Mutating a minibinder against a Paenibacillus serine kinase

The target is a serine kinase from Paenibacillus, or possibly one domain of it: MVNHKVTVLNQMGLHTRPVKEIVKTAGGFRSEILIKRETKTANAKSFVSTIALGAARGTELLLTAEGEDEEQALREIVELFENKFGED

The starting binder is: SDDEELDENEPLTLETFLRRGKRAERRVARIRVANGGKKTPESMAAIDRILDRFGNWLERQAAKQ

Computed backbone of the complex, before any changes:
């Protein structure tokens, strides 16, 4: 299992468009990918679970990936956050 | 489970959010299974349309509150 801390950098936060990108990207990997906000945990492959985090700009999240492709999965999800999901 | 039967004016409640969300997720899962986990342009476009429909409905209904 690998993990990495990220921050929501885009102005609108994890609204429907960034969440769609997360879910599409995560769905391409075999690893389990979780997004943790304090006591809440979302499955990054689930739109419903991820949008329910309600993560605004500035929210710190812990990403975890566990499986045969965990390092690449984590790297690609971290990249989405760092690139602000193509916003701003 | 038919996209053409979705009511774009359906109000947002916890029940409708979960029901429509689970419907979208089941449809995405069926596409991924049918393609053997492969990402083809056609399968990704179909997944994109399903998620856009749910996301657009959610945003429109949330804005009315």
């Amino acid at each position: 299992m690998v993990n990495h801390k990220v921050t929501v950098l885009n102005q609108m936060g994890l609204h429907t468009r960034p969440v769609k990108e997360i879910v599409k990207t995560a769905g391409g990997f075999r690893s389990e990918i979780l997004i943790k906000r304090e006591t809440k945990t979302a499955n990054a492959k689930s739109f419903v679970s991820t949008i329910a985090l309600g993560a605004a700009r500035g929210t710190e999240l812990l990403l975890t990936a566990e499986g045969e492709d965990e390092e690449q999965a984590l790297r690609e999800i971290v990249e989405l956050f760092e690139n602000k999901f193509g916003e701003d | 489970s038919d996209d053409e039967e979705l009511d774009e004016n359906e109000p947002l409640t916890l029940e409708t959010f979960l029901r429509r969300g689970k419907r979208a997720e089941r449809r995405v899962a069926r596409i991924r299974v049918a393609n053997g986990g492969k990402k083809t342009p056609e399968s990704m476009a179909a997944i994109d349309r399903i998620l856009d429909r749910f996301g657009n409905w959610l945003e429109r209904q949330a804005a009315k509150q």

All the structures and binding effects that follow come from computation rather than experiment.

1. We begin with F17Y + L51A, made on the starting binder, our parent. There, F17 rests against the target's V48 and I51, and L51 against the target's K20 and F47. Predicted binding is sharply reduced. The model cannot place this mutant reliably. A hydroxyl added beside nonpolar residues could be responsible, as could the gap left by alanine, but we cannot separate the two.

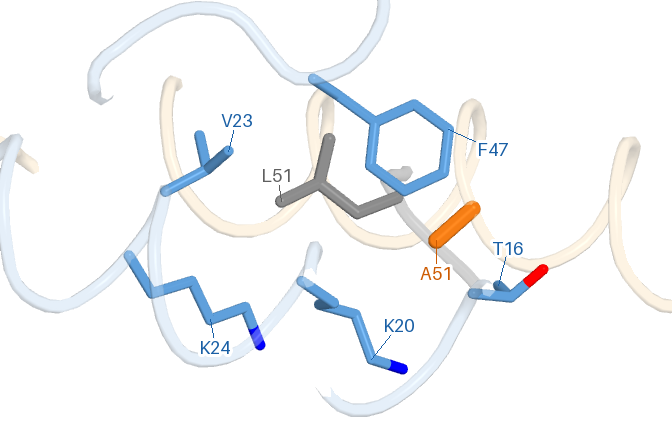
L51A is shown near target K20, V23 and F47, with the old side chain in gray, the new one in orange and target residues in blue. Dashes in these pictures mark polar contacts in a single prediction; the text counts only contacts that most of the models share.

2. Next is R32K + L51R. In the parent, R32 hydrogen-bonds to the backbone of target V23 and touches target G27, while L51 meets target K20 and F47. The pair is expected to hurt. The new lysine finds no stable partner, and the new arginine keeps only target F47. The binder shifts: its E59 leans on target H15, but its F17 leaves target V48 and I51, and its E25 loses the hydrogen bond to target S46. Either mutation may have unseated these other contacts.

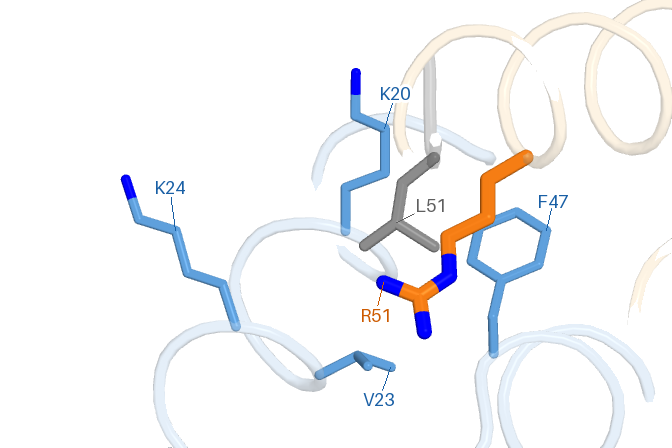
L51R is shown with target K20, V23, K24 and F47.

3. D52W replaces an aspartate in the binder's second helix that forms a salt bridge with target K20. The modelled interface deteriorates badly. Tryptophan lies against target T16, R17 and K20, but the salt bridge is gone, as is a hydrogen bond from binder E59 to target H15. Extra contact surface is apparently a poor trade for a negative charge beside these basic residues.

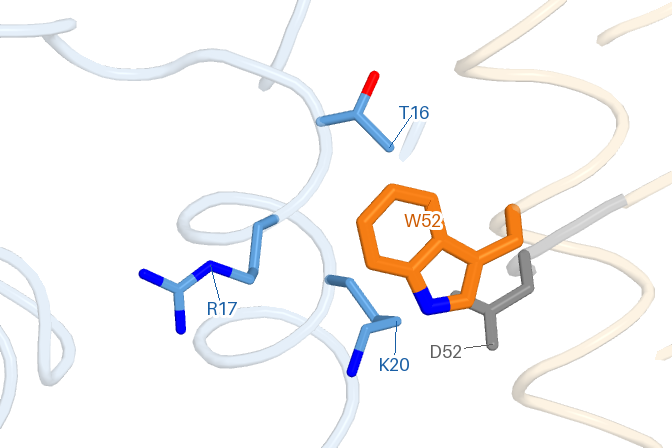
D52W appears beside target T16, R17 and K20.

4. Now take L51M, which exchanges one hydrophobic side chain for another where the second helix meets target K20 and F47. By the model, this mutant is far less likely to bind. No dependable complex emerges, so we can only infer that leucine's branched shape fits here in a way that the longer, more flexible methionine does not.

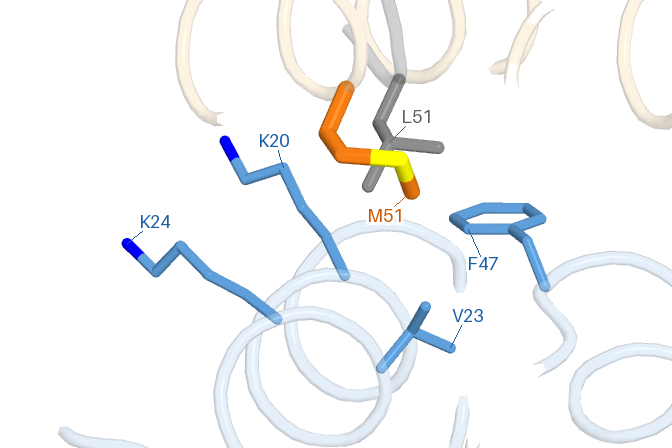
L51M is drawn among target K20, V23, K24 and F47.

5. G55S + L58V alters two second-helix residues with only glancing contacts: G55 with target T16 and F47, and L58 with target T16 and I51. The combination is expected to reduce affinity greatly. The binder's position becomes uncertain. Serine may crowd a spot where glycine fits, or valine, a poorer helix former than leucine, may weaken the helix.

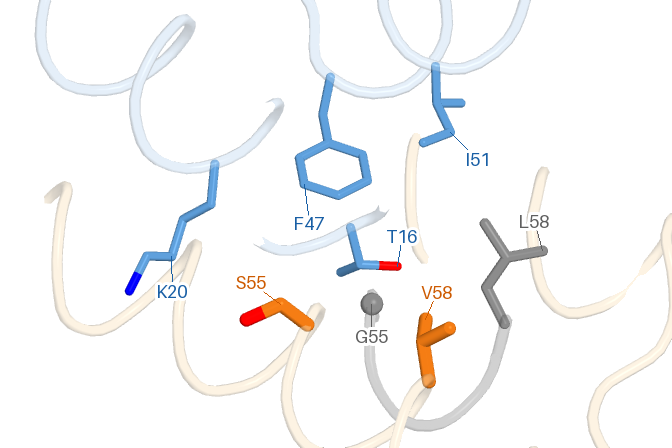
G55S + L58V is shown with target T16, K20, F47 and I51.

6. L58Q puts a polar amide in place of that same leucine, at the fringe of target T16 and I51. Predicted binding falls steeply. The model settles on no convincing arrangement. The leucine's faint target contacts do not explain so large an effect, and it may instead help to hold the binder's own fold together.

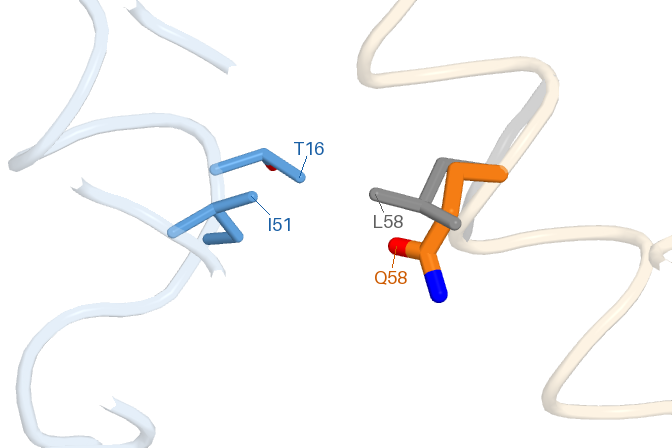
L58Q is overlaid on the parent's pose near target T16 and I51.

7. In the first helix, F17L swaps the ring lying on target V48 and I51 for a smaller aliphatic group. This is expected to hurt a great deal. We get no trustworthy complex to inspect, but the breadth of the phenyl ring probably covers this nonpolar patch better than leucine can.

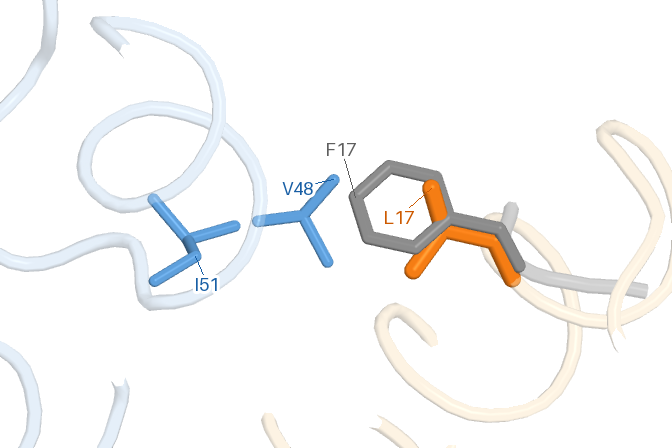
F17L is shown beside target V48 and I51.

8. E25S shortens a first-helix glutamate that hydrogen-bonds to target S46 and to the backbone of target F47 and V48, while also nestling against S46 and V48. The model finds binding much less likely. It cannot dock the mutant with any certainty. A carboxylate suits the exposed backbone NH groups at the start of a target helix, and serine presumably lacks both the charge and the reach.

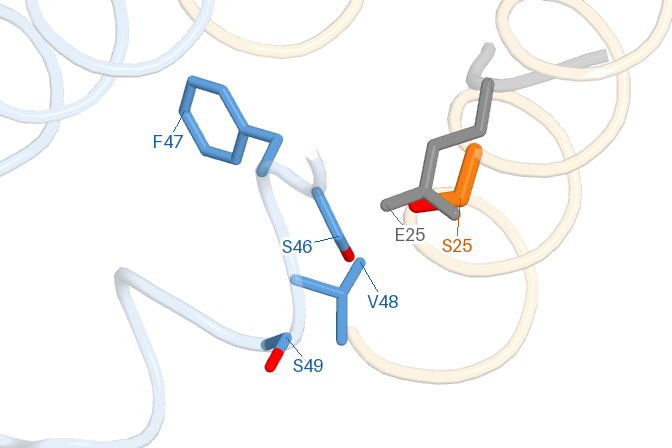
E25S appears with target S46, F47, V48 and S49.

9. F17Y + E25D changes both the ring on target V48 and I51 and the acid bonded to target S46, F47 and V48. Predicted binding is reduced. Tyrosine only brushes the nonpolar patch, and aspartate keeps the hydrogen bonds to target S46 and F47 but not V48. Binder L51 gains contact with target V23, while binder E59 loses its bond to target H15. Looser ring packing is a plausible cause, though this mutant alone cannot assign the blame.

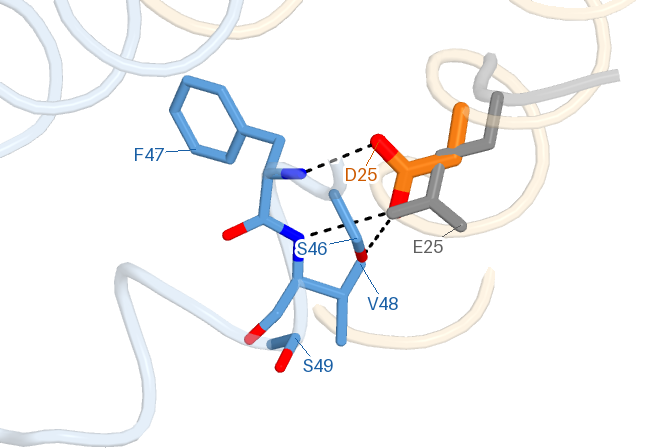
E25D is drawn next to target S46, F47, V48 and S49.

10. With E25Y, an aromatic ring replaces the carboxylate that engages target S46 and the backbone just after it. The modelled interface deteriorates severely. No well-defined binding mode remains, perhaps because tyrosine is too bulky for the site and its neutral hydroxyl cannot stand in for an acid.

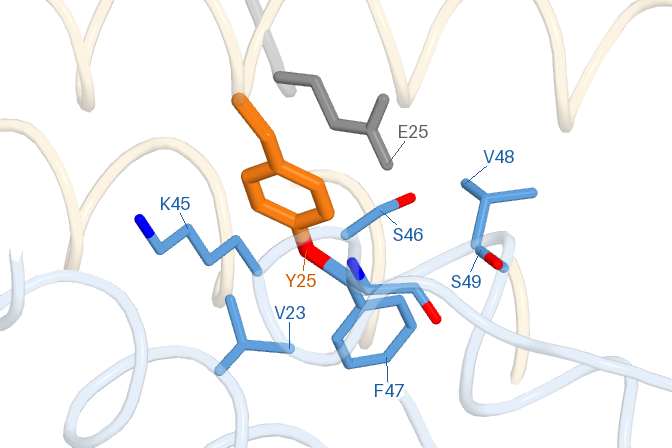
E25Y is shown with target V23 and the stretch from K45 to S49.

11. E25Y + E59L combines that substitution beside target S46 with one in the second helix, where E59 hydrogen-bonds to target H15 and T16. Against the parent, expected affinity is far lower. The mutant's placement is unreliable. Leucine cannot make the glutamate's hydrogen bonds, but E25Y is so damaging alone that we learn little about position 59.

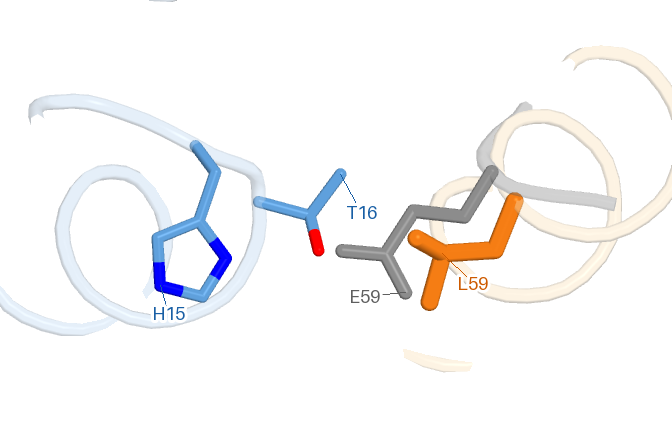
E59L is overlaid on the parent's pose beside target H15 and T16.

12. R32V acts on the first-helix arginine that reaches the backbone of target V23 and lies over target G27. Binding becomes far less likely, according to the model. It finds no firm position for the binder. Valine is short and has no side-chain hydrogen-bond donor, so the link to that target helix is probably lost.

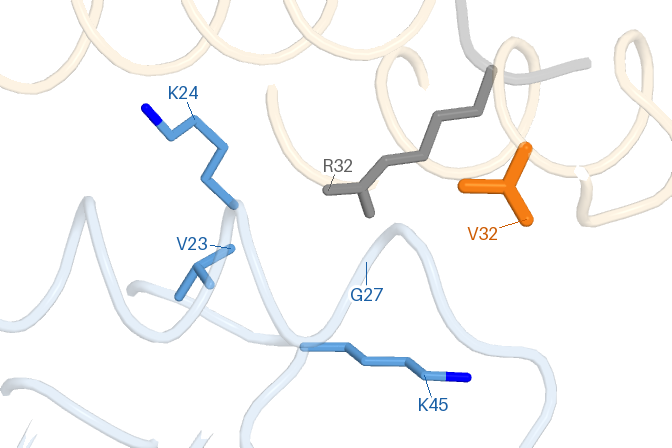
R32V appears near target V23, K24 and G27.

13. Consider E25M + L58V. The glutamate bonds to target S46 and the adjoining backbone, and the leucine grazes target T16 and I51. Together the mutations are expected to hurt severely. The complex is too uncertain to read. Methionine has roughly glutamate's length without its charge, which could account for the loss, although L58V may contribute.

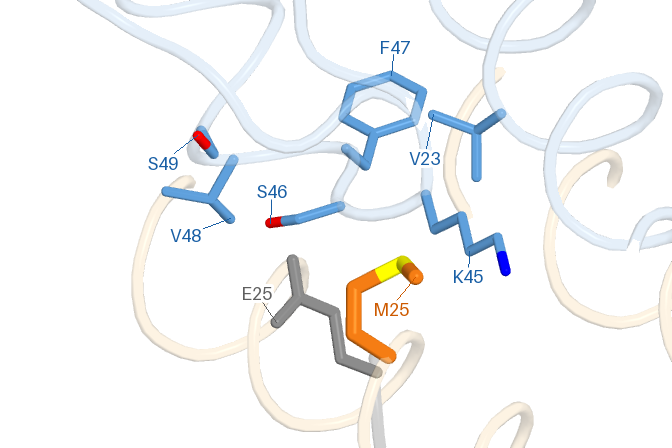
E25M is drawn with target V23 and residues K45 through S49.

14. F17W + D48N enlarges the ring on target V48 and I51 and neutralizes a second-helix aspartate that forms salt bridges with target K20 and K24. There is a large drop in predicted binding. The model offers no credible docking. An oversized ring, weaker attraction to the lysines, or both could lie behind this.

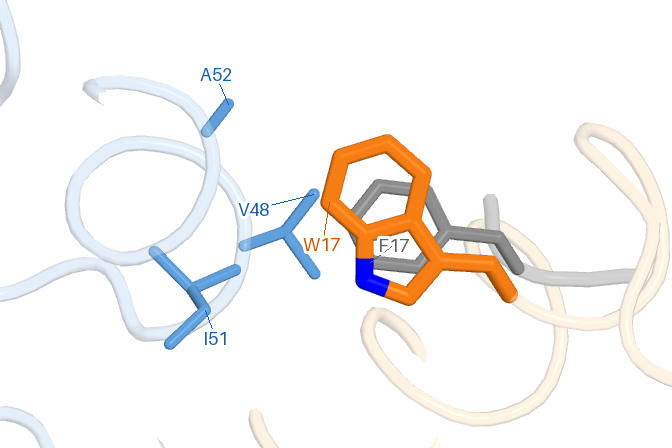
F17W is shown against target V48, I51 and A52.

15. In E25I + L58A, isoleucine replaces the acid at target S46, F47 and V48, and alanine trims the leucine skirting target T16 and I51. The modelled interface deteriorates greatly. Where the binder would sit is unclear. Isoleucine's side chain cannot satisfy the target's backbone NH groups, and alanine may leave the binder less well packed, so either is suspect.

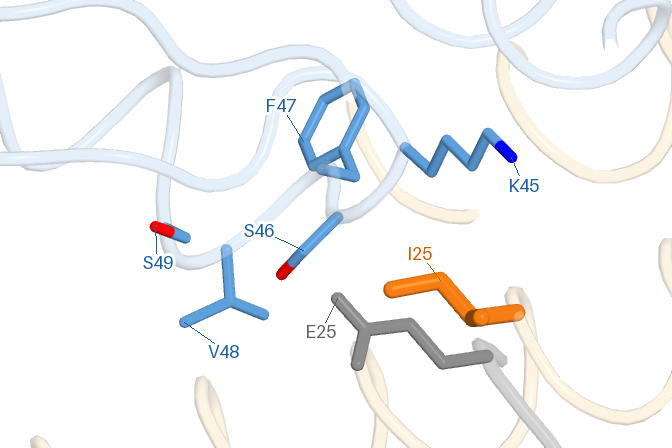
E25I appears alongside target residues K45 through S49.

16. K22Q + E25D changes a first-helix lysine that just reaches target V48, along with the glutamate bonded to target S46, F47 and V48. Predicted binding is improved, and this mutant becomes the parent. Glutamine stays at the margin of target V48. Aspartate keeps the hydrogen bonds to target S46 and the F47 and V48 backbone, and now also presses against F47. Binder L51 gains target V23, while binder E59 gives up its bond to target H15. The shorter acid may draw the binder closer, and removing the lysine's charge may help too, but neither mutation is tested alone. Looking back, F17Y now seems the likelier liability in mutant 9.

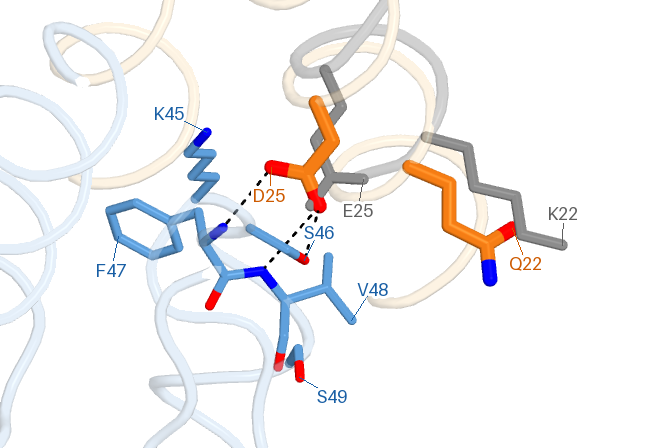
K22Q + E25D is shown with target residues K45 through S49.

17. M44E puts an acid in place of a second-helix methionine that lies against target K24. This is expected to enhance affinity, so it joins K22Q + E25D in the parent. The glutamate forms a salt bridge with target K24. Pairing with the lysine's charge seems to be worth more than a nonpolar contact with it.

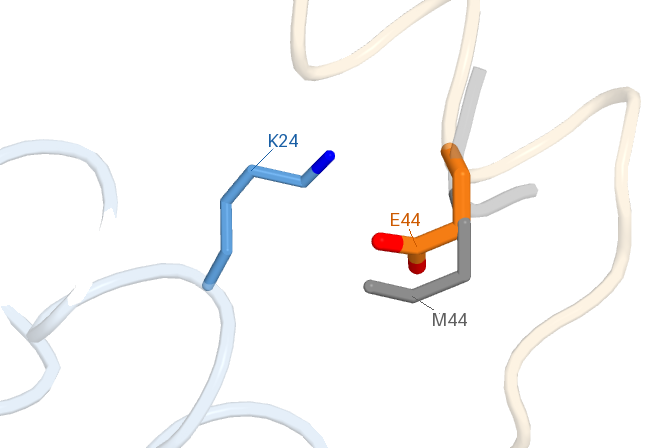
M44E is drawn beside target K24.

18. F17H brings a smaller, more polar ring to the position that covers target V48 and I51. By the model, the mutant is less likely to bind than its parent. Histidine only skims those residues, which suggests that an aromatic ring must also have the right size and nonpolar character here.

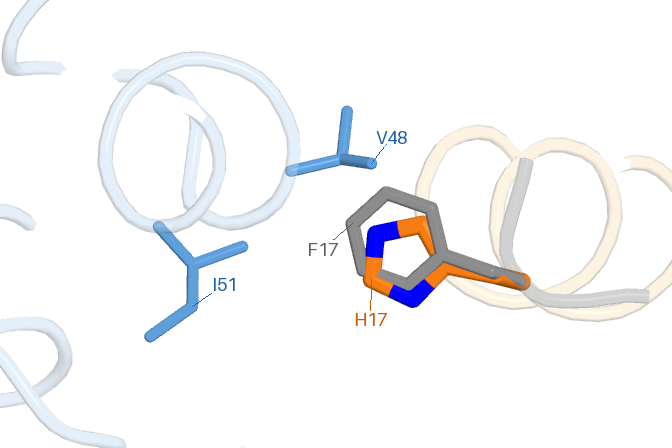
F17H appears next to target V48 and I51.

19. L51K introduces a positive charge where the parent's leucine sits among target K20, V23 and F47. Predicted binding is drastically reduced. The model no longer locates the binder with confidence. Burying a charge in this largely nonpolar spot, next to a target lysine, is probably costly.

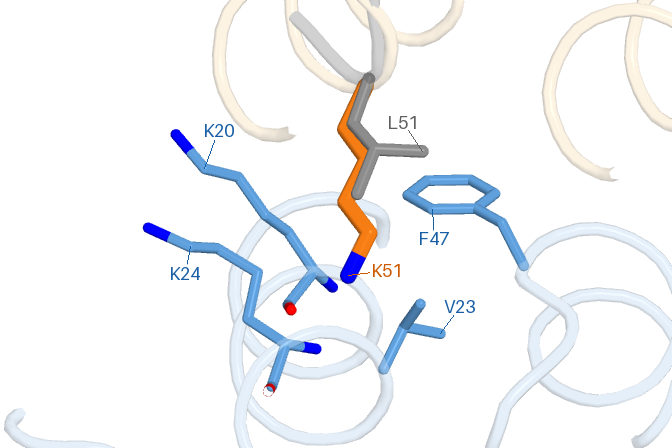
L51K is overlaid on the parent's pose with target K20, V23, K24 and F47.

The best design overall is mutant 17, carrying K22Q + E25D + M44E, and its predicted binding is much improved over the start. Its sequence is: SDDEELDENEPLTLETFLRRGQRADRRVARIRVANGGKKTPESEAAIDRILDRFGNWLERQAAKQ

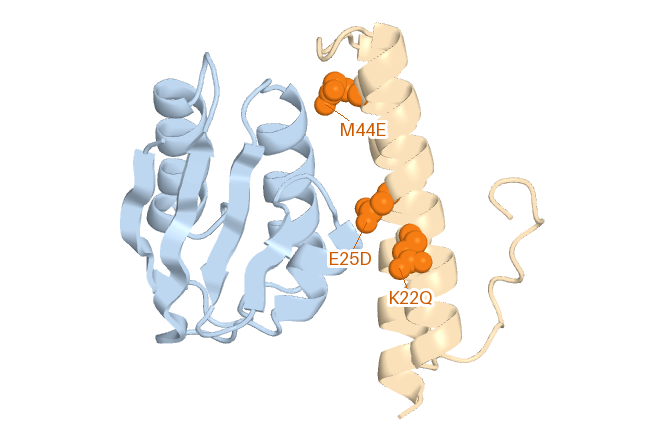
The whole final complex shows the target in pale blue and the binder in pale orange, with the side chains from K22Q + E25D + M44E as orange spheres.

So what does this target want from a binder? The predictions favor acids in two places. Binder position 25 offers a carboxylate to target S46 and the backbone of F47 and V48, with aspartate doing best in the company of binder Q22. Binder E44, D48 and D52 form salt bridges with the target's lysine pair, K20 and K24.

The predictions also favor closely fitted nonpolar side chains: phenylalanine at binder position 17 on target V48 and I51, and leucine at binder position 51 among target K20, V23 and F47. Binder F54, never mutated, adds contact with target F47 and V48. Around these, the best model keeps binder R32, now bonded to the backbone of target K24, and binder E59, bonded to target T16. Binder L58 seems worth keeping despite its light contact.

What the predictions warn against is removing those acids, placing a positive charge at binder position 51, cutting back binder R32, or assuming that a similar side chain will do, since even F17L and L51M are expected to hurt greatly.